The target is an NTF2-like N-terminal transpeptidase domain-containing protein from Planctomycetia: MTDRIRRIAPAALLAALAAAAWGCSPGVANPVDPDGARAALKTTLDAWKEGKTPDSLQSASPAIVAQDMEWASGAKLLDYSVVSDKPADANLDARVKLTLSARGKKVEREAKYLVTTSPAVTVFRDMMK

The starting design is a helical minibinder of 63 residues: SMIEQIIKIGEKMLKNTTRMGALSEEDRDRLASLISKLKANKTEENAEELYEFVMEIPRRMYQ

Backbone model:
């Protein structure tokens, strides 16, 4: 039974079937991949510790969209410790102890991060609580 | 200040998602509107509204 879609090459037909199964990623929150989320959080905080910017994470594999107001304002991350994490639907909720240096002053923080793995890998700090 | 930092985060997110083509026109316009609203009237309520939308961006990307 030949398709009405005559302009599709045989390889495109196989891709269309795969797309029907795996290509519907835009705009739908998916359950988090906990191991992937833990890795993304580590990659993100290690980058901060190394003196990189949040934008540098867009070159990671997979790319990570990171957001943290203290990082954006120039605080340096001296060390961190993940206290606990919990998968909840599309997010990994992580509690992290941060040791920061801001304006020459050492500051301890207990931070909350929301980490997603689909449709994009994101590490967002929740500061409104 | 916290409000100033939230404005900067919103502006960065608008720039990044526009460059990536990651948000619908509606969501991009909403983000821009929330940024403008906060800049015009720097209240905690307006800041919270913007930041809450920023926290939803991962779910809204590539719709």

The target site centres on strands bearing Val65, Gln67, Leu114 and Phe124. Around them lie helical residues such as Gln58 and Met69, and loops carrying Ala29, Asn30, Pro119 and Asp126. All structures and outcomes described here are computed predictions, plausible but untested by experiment. Each candidate mutates the best binder so far, called the template, and is compared with it.

The first candidate, p.Thr17Leu + p.Tyr62Ala, alters helices 1 and 3. The starting design cannot be placed reliably on the target, so the old residues' contacts are unknown. The pair scores far above the start and becomes the template. Leu17 rests against target Val65, and Ala62 makes a backbone-to-backbone hydrogen bond with target Ala29. Added hydrophobic contact and reduced bulk may both help, but their contributions cannot be separated.

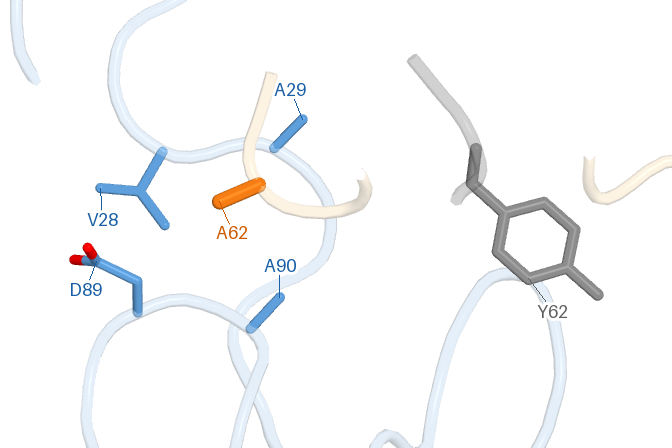
The p.Tyr62Ala mutation near target Ala29 and Ala90 (blue), with the old side chain gray, the new one orange and the old binder laid onto the new pose. Dashes in these pictures mark polar contacts in a single prediction; the description keeps to bonds found in a majority of the models.

In helix 1, p.Gln5Leu + p.Met13Tyr replaces a glutamine that grazes target Met69 and Ser73 and a methionine lying against target Val65 and Phe124. This candidate scores far below the template. It has no dependable pose, perhaps because a rigid tyrosine ring cannot fit where methionine did, though this pair alone cannot assign blame.

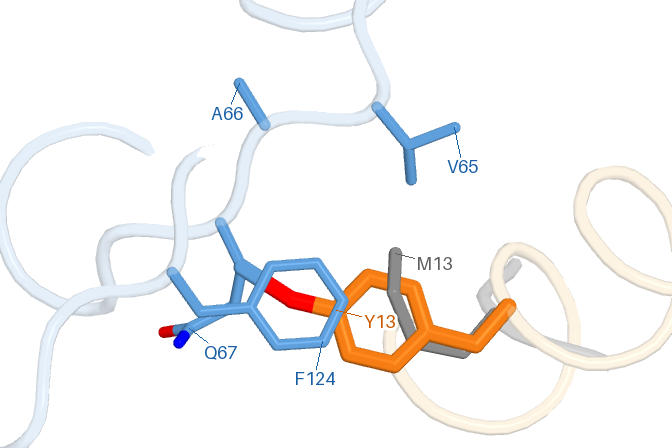
The p.Met13Tyr mutation with target Val65, Gln67 and Phe124.

Binder Met55, in helix 3, contacts target Phe124, Arg125, Asp126 and Met128. With p.Met55Tyr, the design scores far below the template. Tyrosine reaches target Leu114 and hydrogen-bonds to Asp126, but leaves Phe124 and Met128. Binder Pro58 also loses its backbone hydrogen bond to target Asn91, and binder Arg59 its salt bridge to target Asp126. The ring probably unseats this stretch of helix.

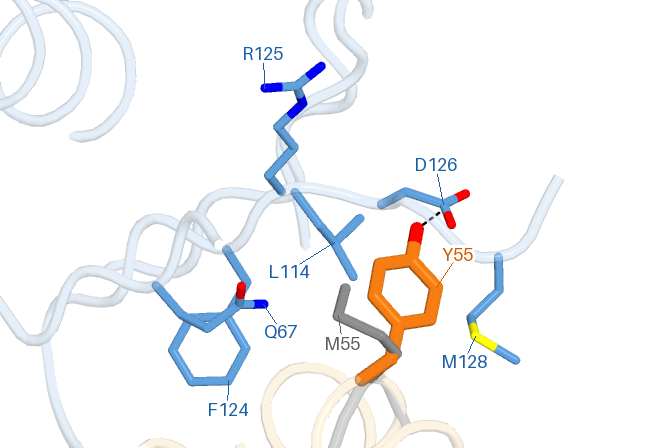
The p.Met55Tyr mutation among target Leu114, Phe124, Asp126 and Met128.

Next, p.Ala62Asn changes the residue whose backbone pairs with target Ala29. The result scores far below the template. Asparagine touches target Ala90 but lacks the backbone bond, which appears to be a poor exchange.

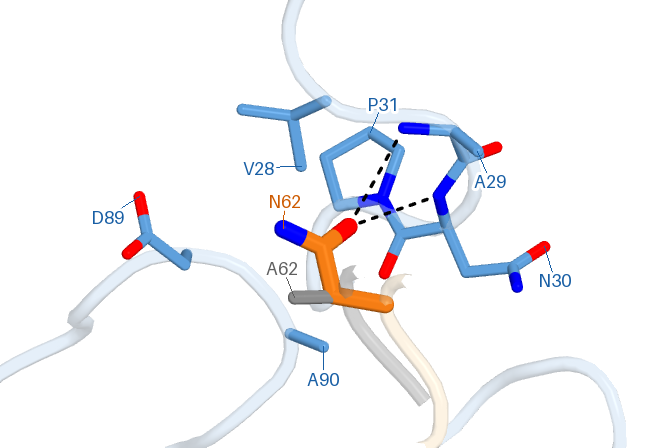
The p.Ala62Asn mutation beside target Ala29, Asn30 and Ala90.

In the loop after helix 1, p.Ala22Tyr enlarges a residue resting on target Pro119. It scores far below the template. Tyrosine covers target Pro119 and Ala120, while binder Met20 loses Ala120 and contacts shift along helix 3. The ring may compete with its neighbour for the same surface.

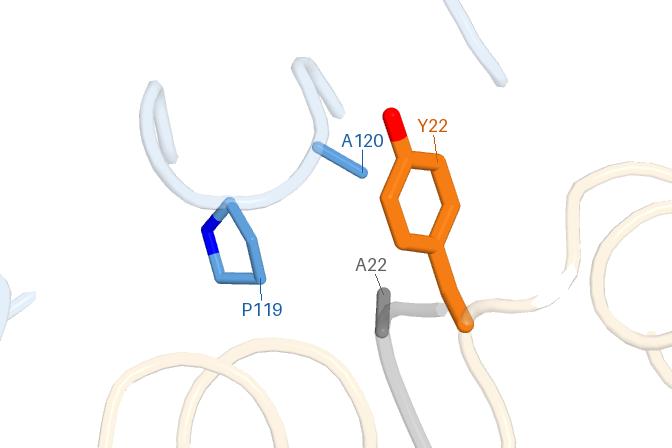
The p.Ala22Tyr mutation with target Pro119 and Ala120.

The mutation p.Ala62Pro also replaces the binder's partner for target Ala29, and scores far below the template. Proline only brushes target Asn30, and binder Met61 loses its backbone hydrogen bond to that residue. Proline has no amide hydrogen and restricts the backbone, so it likely disrupts pairing with this loop.

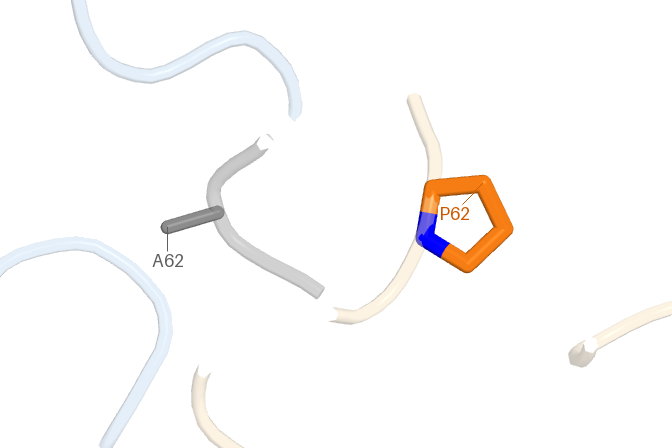
The p.Ala62Pro mutation, with the old binder laid onto the new pose and no target residue near enough to draw.

Taken alone, p.Gln5Leu changes the residue that skims target Met69 and Ser73. This candidate scores above the template and replaces it. Leucine settles against target Met69, Ala72 and Ser73, a largely nonpolar patch that probably suits it better than an amide. The result also points to Tyr13 as the problem in the earlier pair.

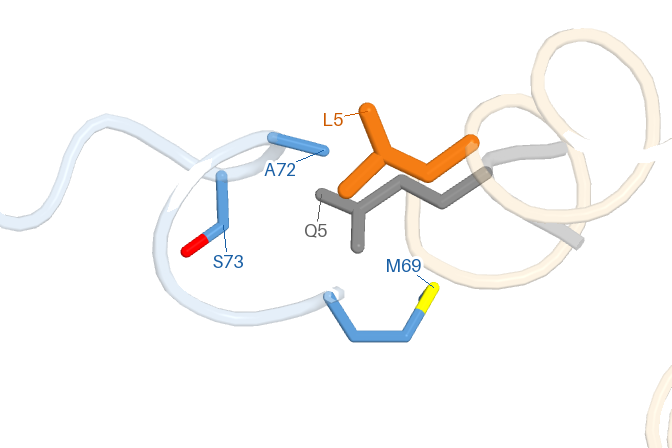
The p.Gln5Leu mutation facing target Met69, Ala72 and Ser73.

Binder Ile57, in helix 3, has no consistent contact with the target. The candidate p.Ile57Leu scores far below the template. Leucine makes no steady contact either, yet binder Tyr51, Met55 and Pro58 lose their links to target Met127, Leu114 and Asn91, respectively. Altered packing within the binder may move the helix.

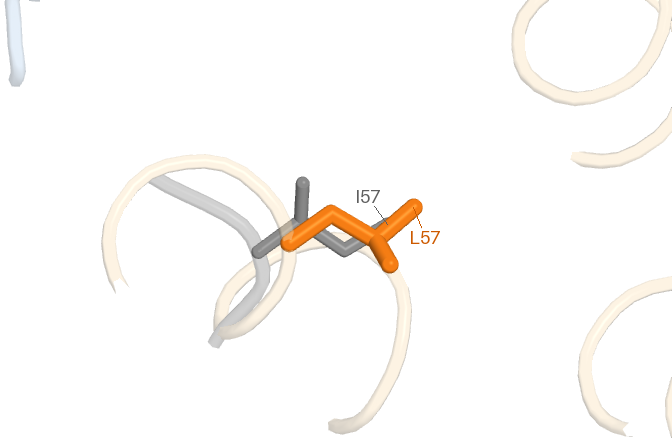
The p.Ile57Leu mutation, with no target residue close enough to show.

With p.Met13Val, a short branched side chain replaces one that now spans target Val65, Gln67 and Phe124. The design scores above the template and is carried forward. Valine keeps only the Phe124 contact, while binder Ala22 gains target Pro119 and binder Met55 loses target Met128. The contacts do not clearly explain the gain, though a compact residue may let the helices seat more comfortably.

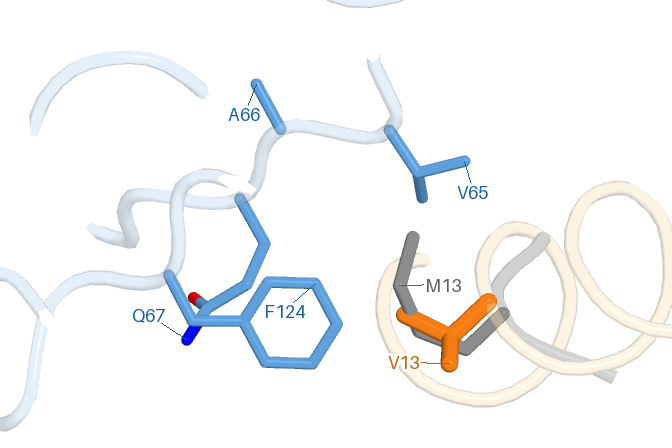
The p.Met13Val mutation with target Val65, Gln67 and Phe124.

On this template, p.Ala22Tyr again replaces the alanine touching target Pro119. It scores below the template. Tyrosine contacts target Pro119 and Ala120 and hydrogen-bonds to the Pro119 backbone, but binder Met20 once more loses Ala120, and binder Pro58 loses target Leu114. The new bond apparently cannot repay the disturbed packing.

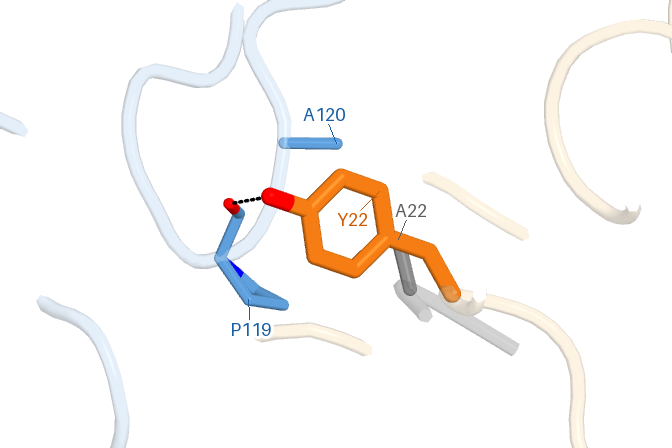
The p.Ala22Tyr mutation next to target Pro119 and Ala120.

Near the start of helix 1, p.Met2Gln changes a residue lying on target Met69. The candidate scores about level with the template. Glutamine keeps the contact, suggesting that this edge position tolerates a polar side chain of similar length.

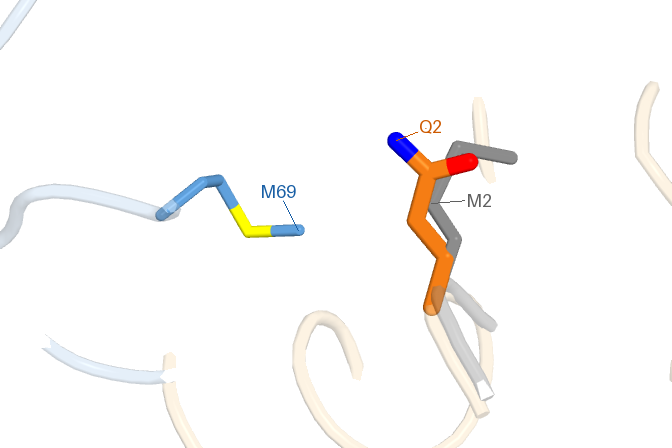
The p.Met2Gln mutation beside target Met69.

Further along that helix, p.Ile9Val trims a residue touching target Gln67 and Met69. The score is essentially unchanged. Valine reaches both partners, so the extra carbon seems dispensable; the template retains Ile9.

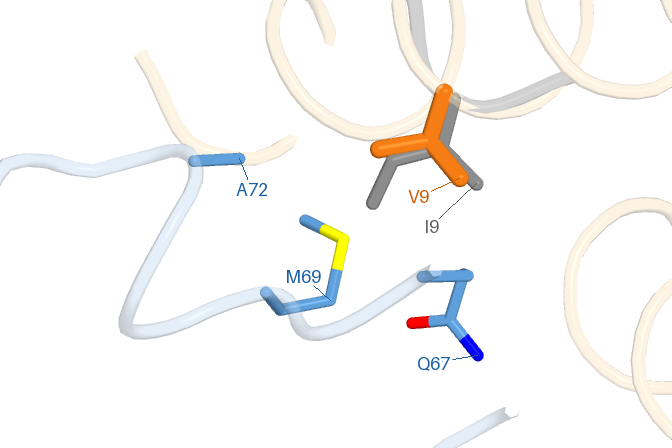
The p.Ile9Val mutation with target Gln67, Met69 and Ala72.

Binder Pro58 sits against target Leu114 and Phe124, with its backbone hydrogen-bonded to target Asn91. Introducing p.Pro58Met gives a design that scores far below the template. No reliable pose emerges, possibly because a long, flexible chain cannot reproduce the fit of the compact ring.

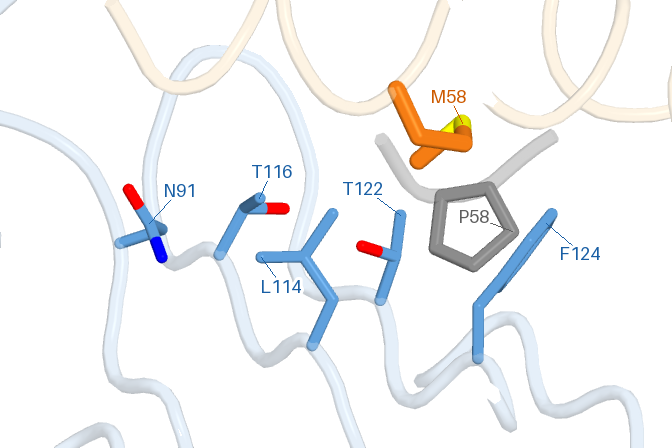
The p.Pro58Met mutation near target Asn91, Leu114 and Phe124.

The pair p.Met55Ile + p.Pro58Trp changes two helix 3 residues that both touch target Leu114 and Phe124. It scores far below the template, and its placement is uncertain. Tryptophan's bulk or isoleucine's branching could be responsible.

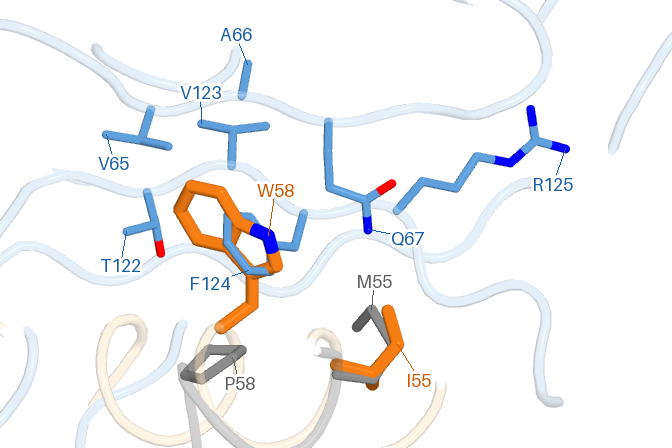
The p.Met55Ile + p.Pro58Trp variant laid onto the earlier design's pose, near target Val65, Gln67 and Phe124.

Another pair, p.Ala22Ile + p.Pro58Asn, alters the loop contact with target Pro119 and the helix contact with target Asn91, Leu114 and Phe124. This scores far below the template. With no trustworthy pose, the cause remains open: a polar amide on a hydrophobic patch and crowding at the loop are both plausible.

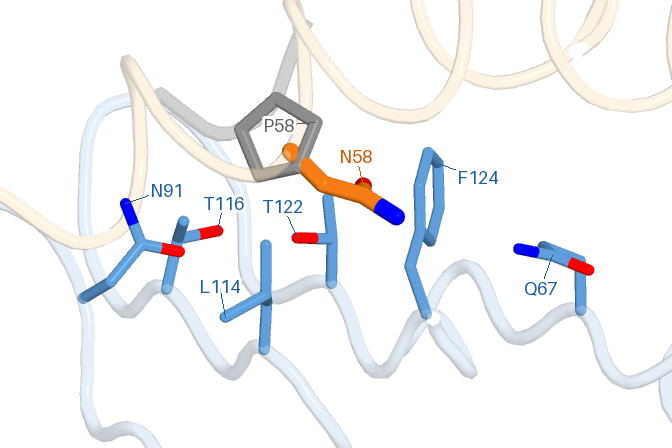
The p.Pro58Asn mutation, with the variant laid onto the earlier design's pose, near target Asn91, Leu114 and Phe124.

At the end of helix 1, p.Met20Trp replaces a residue contacting target Val65 and Ala120. It scores on a par with the template, which stays in place. Tryptophan touches target Ala63 and hydrogen-bonds to target Gln58, while binder Arg19 loses its own bond to Gln58. Gains and losses seem to cancel.

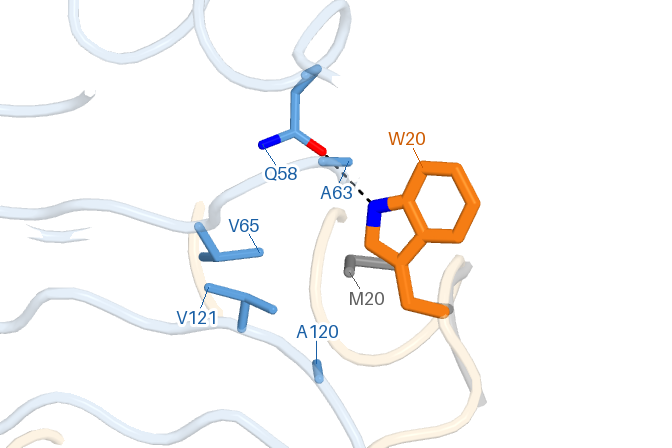
The p.Met20Trp mutation among target Gln58, Ala63, Val65 and Ala120.

The mutation p.Pro58Val puts a similarly sized residue in place of the proline that meets target Asn91, Leu114 and Phe124. The candidate scores far below the template. Valine retains only Phe124, and binder Met61 and Ala62 lose their backbone bonds to target Asn30 and Ala29. Proline probably shapes the end of helix 3 in a way that size alone cannot match.

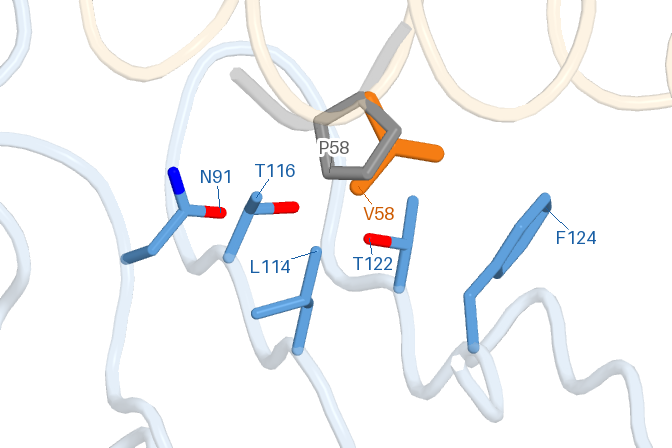
The p.Pro58Val mutation with target Asn91, Leu114 and Phe124.

Binder Met61 lies against target Thr116 and Pro119 and makes a backbone hydrogen bond to target Asn30. With p.Met61Ile, the design scores below the template. Isoleucine keeps only Pro119, and although binder Ala62 gains contacts, binder Pro58 loses its bond to target Asn91. The shorter, branched side chain may lack the necessary reach and shift the helix end.

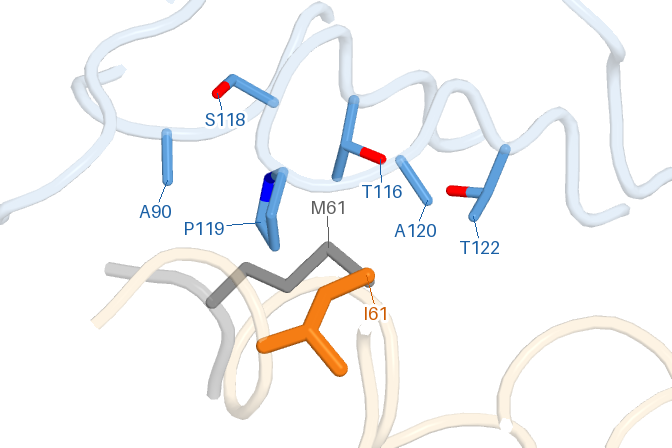
The p.Met61Ile mutation near target Thr116, Pro119 and Thr122.

The best design carries p.Gln5Leu + p.Met13Val + p.Thr17Leu + p.Tyr62Ala. It scores far above the start and has a confidently predicted interface.

Its sequence is: SMIELIIKIGEKVLKNLTRMGALSEEDRDRLASLISKLKANKTEENAEELYEFVMEIPRRMAQ

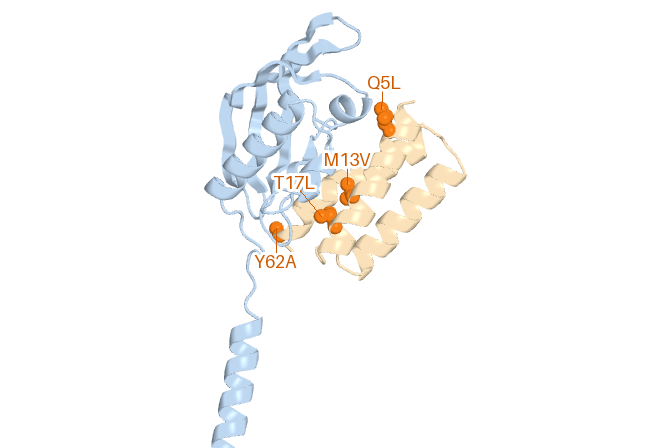
The whole final complex, with the target pale blue, the binder pale orange and side chains that differ from the start as orange spheres.

The predictions favor a binder that lays two helices across this target's hydrophobic surface. In helix 1, they favor aliphatic side chains: Leu5 on the target's Met69 patch, a compact Val13 on target Phe124, and Leu17 on target Val65, although Leu17 is never assessed alone. Binder Lys12 and Arg19 add modelled polar links to target Asp55 and Gln58. Binder positions 2, 9 and 20 tolerate glutamine, valine and tryptophan, respectively.

Helix 3 appears less forgiving. The predictions favor flexible methionines at binder positions 55 and 61, isoleucine in support at 57, proline at 58 over target Leu114 and Phe124, and alanine at 62 for backbone pairing with target Ala29. They argue against tyrosine at binder positions 13, 22 and 55, against replacing Pro58, and against new side-chain contacts that cost the backbone hydrogen bonds to target Ala29, Asn30 and Asn91.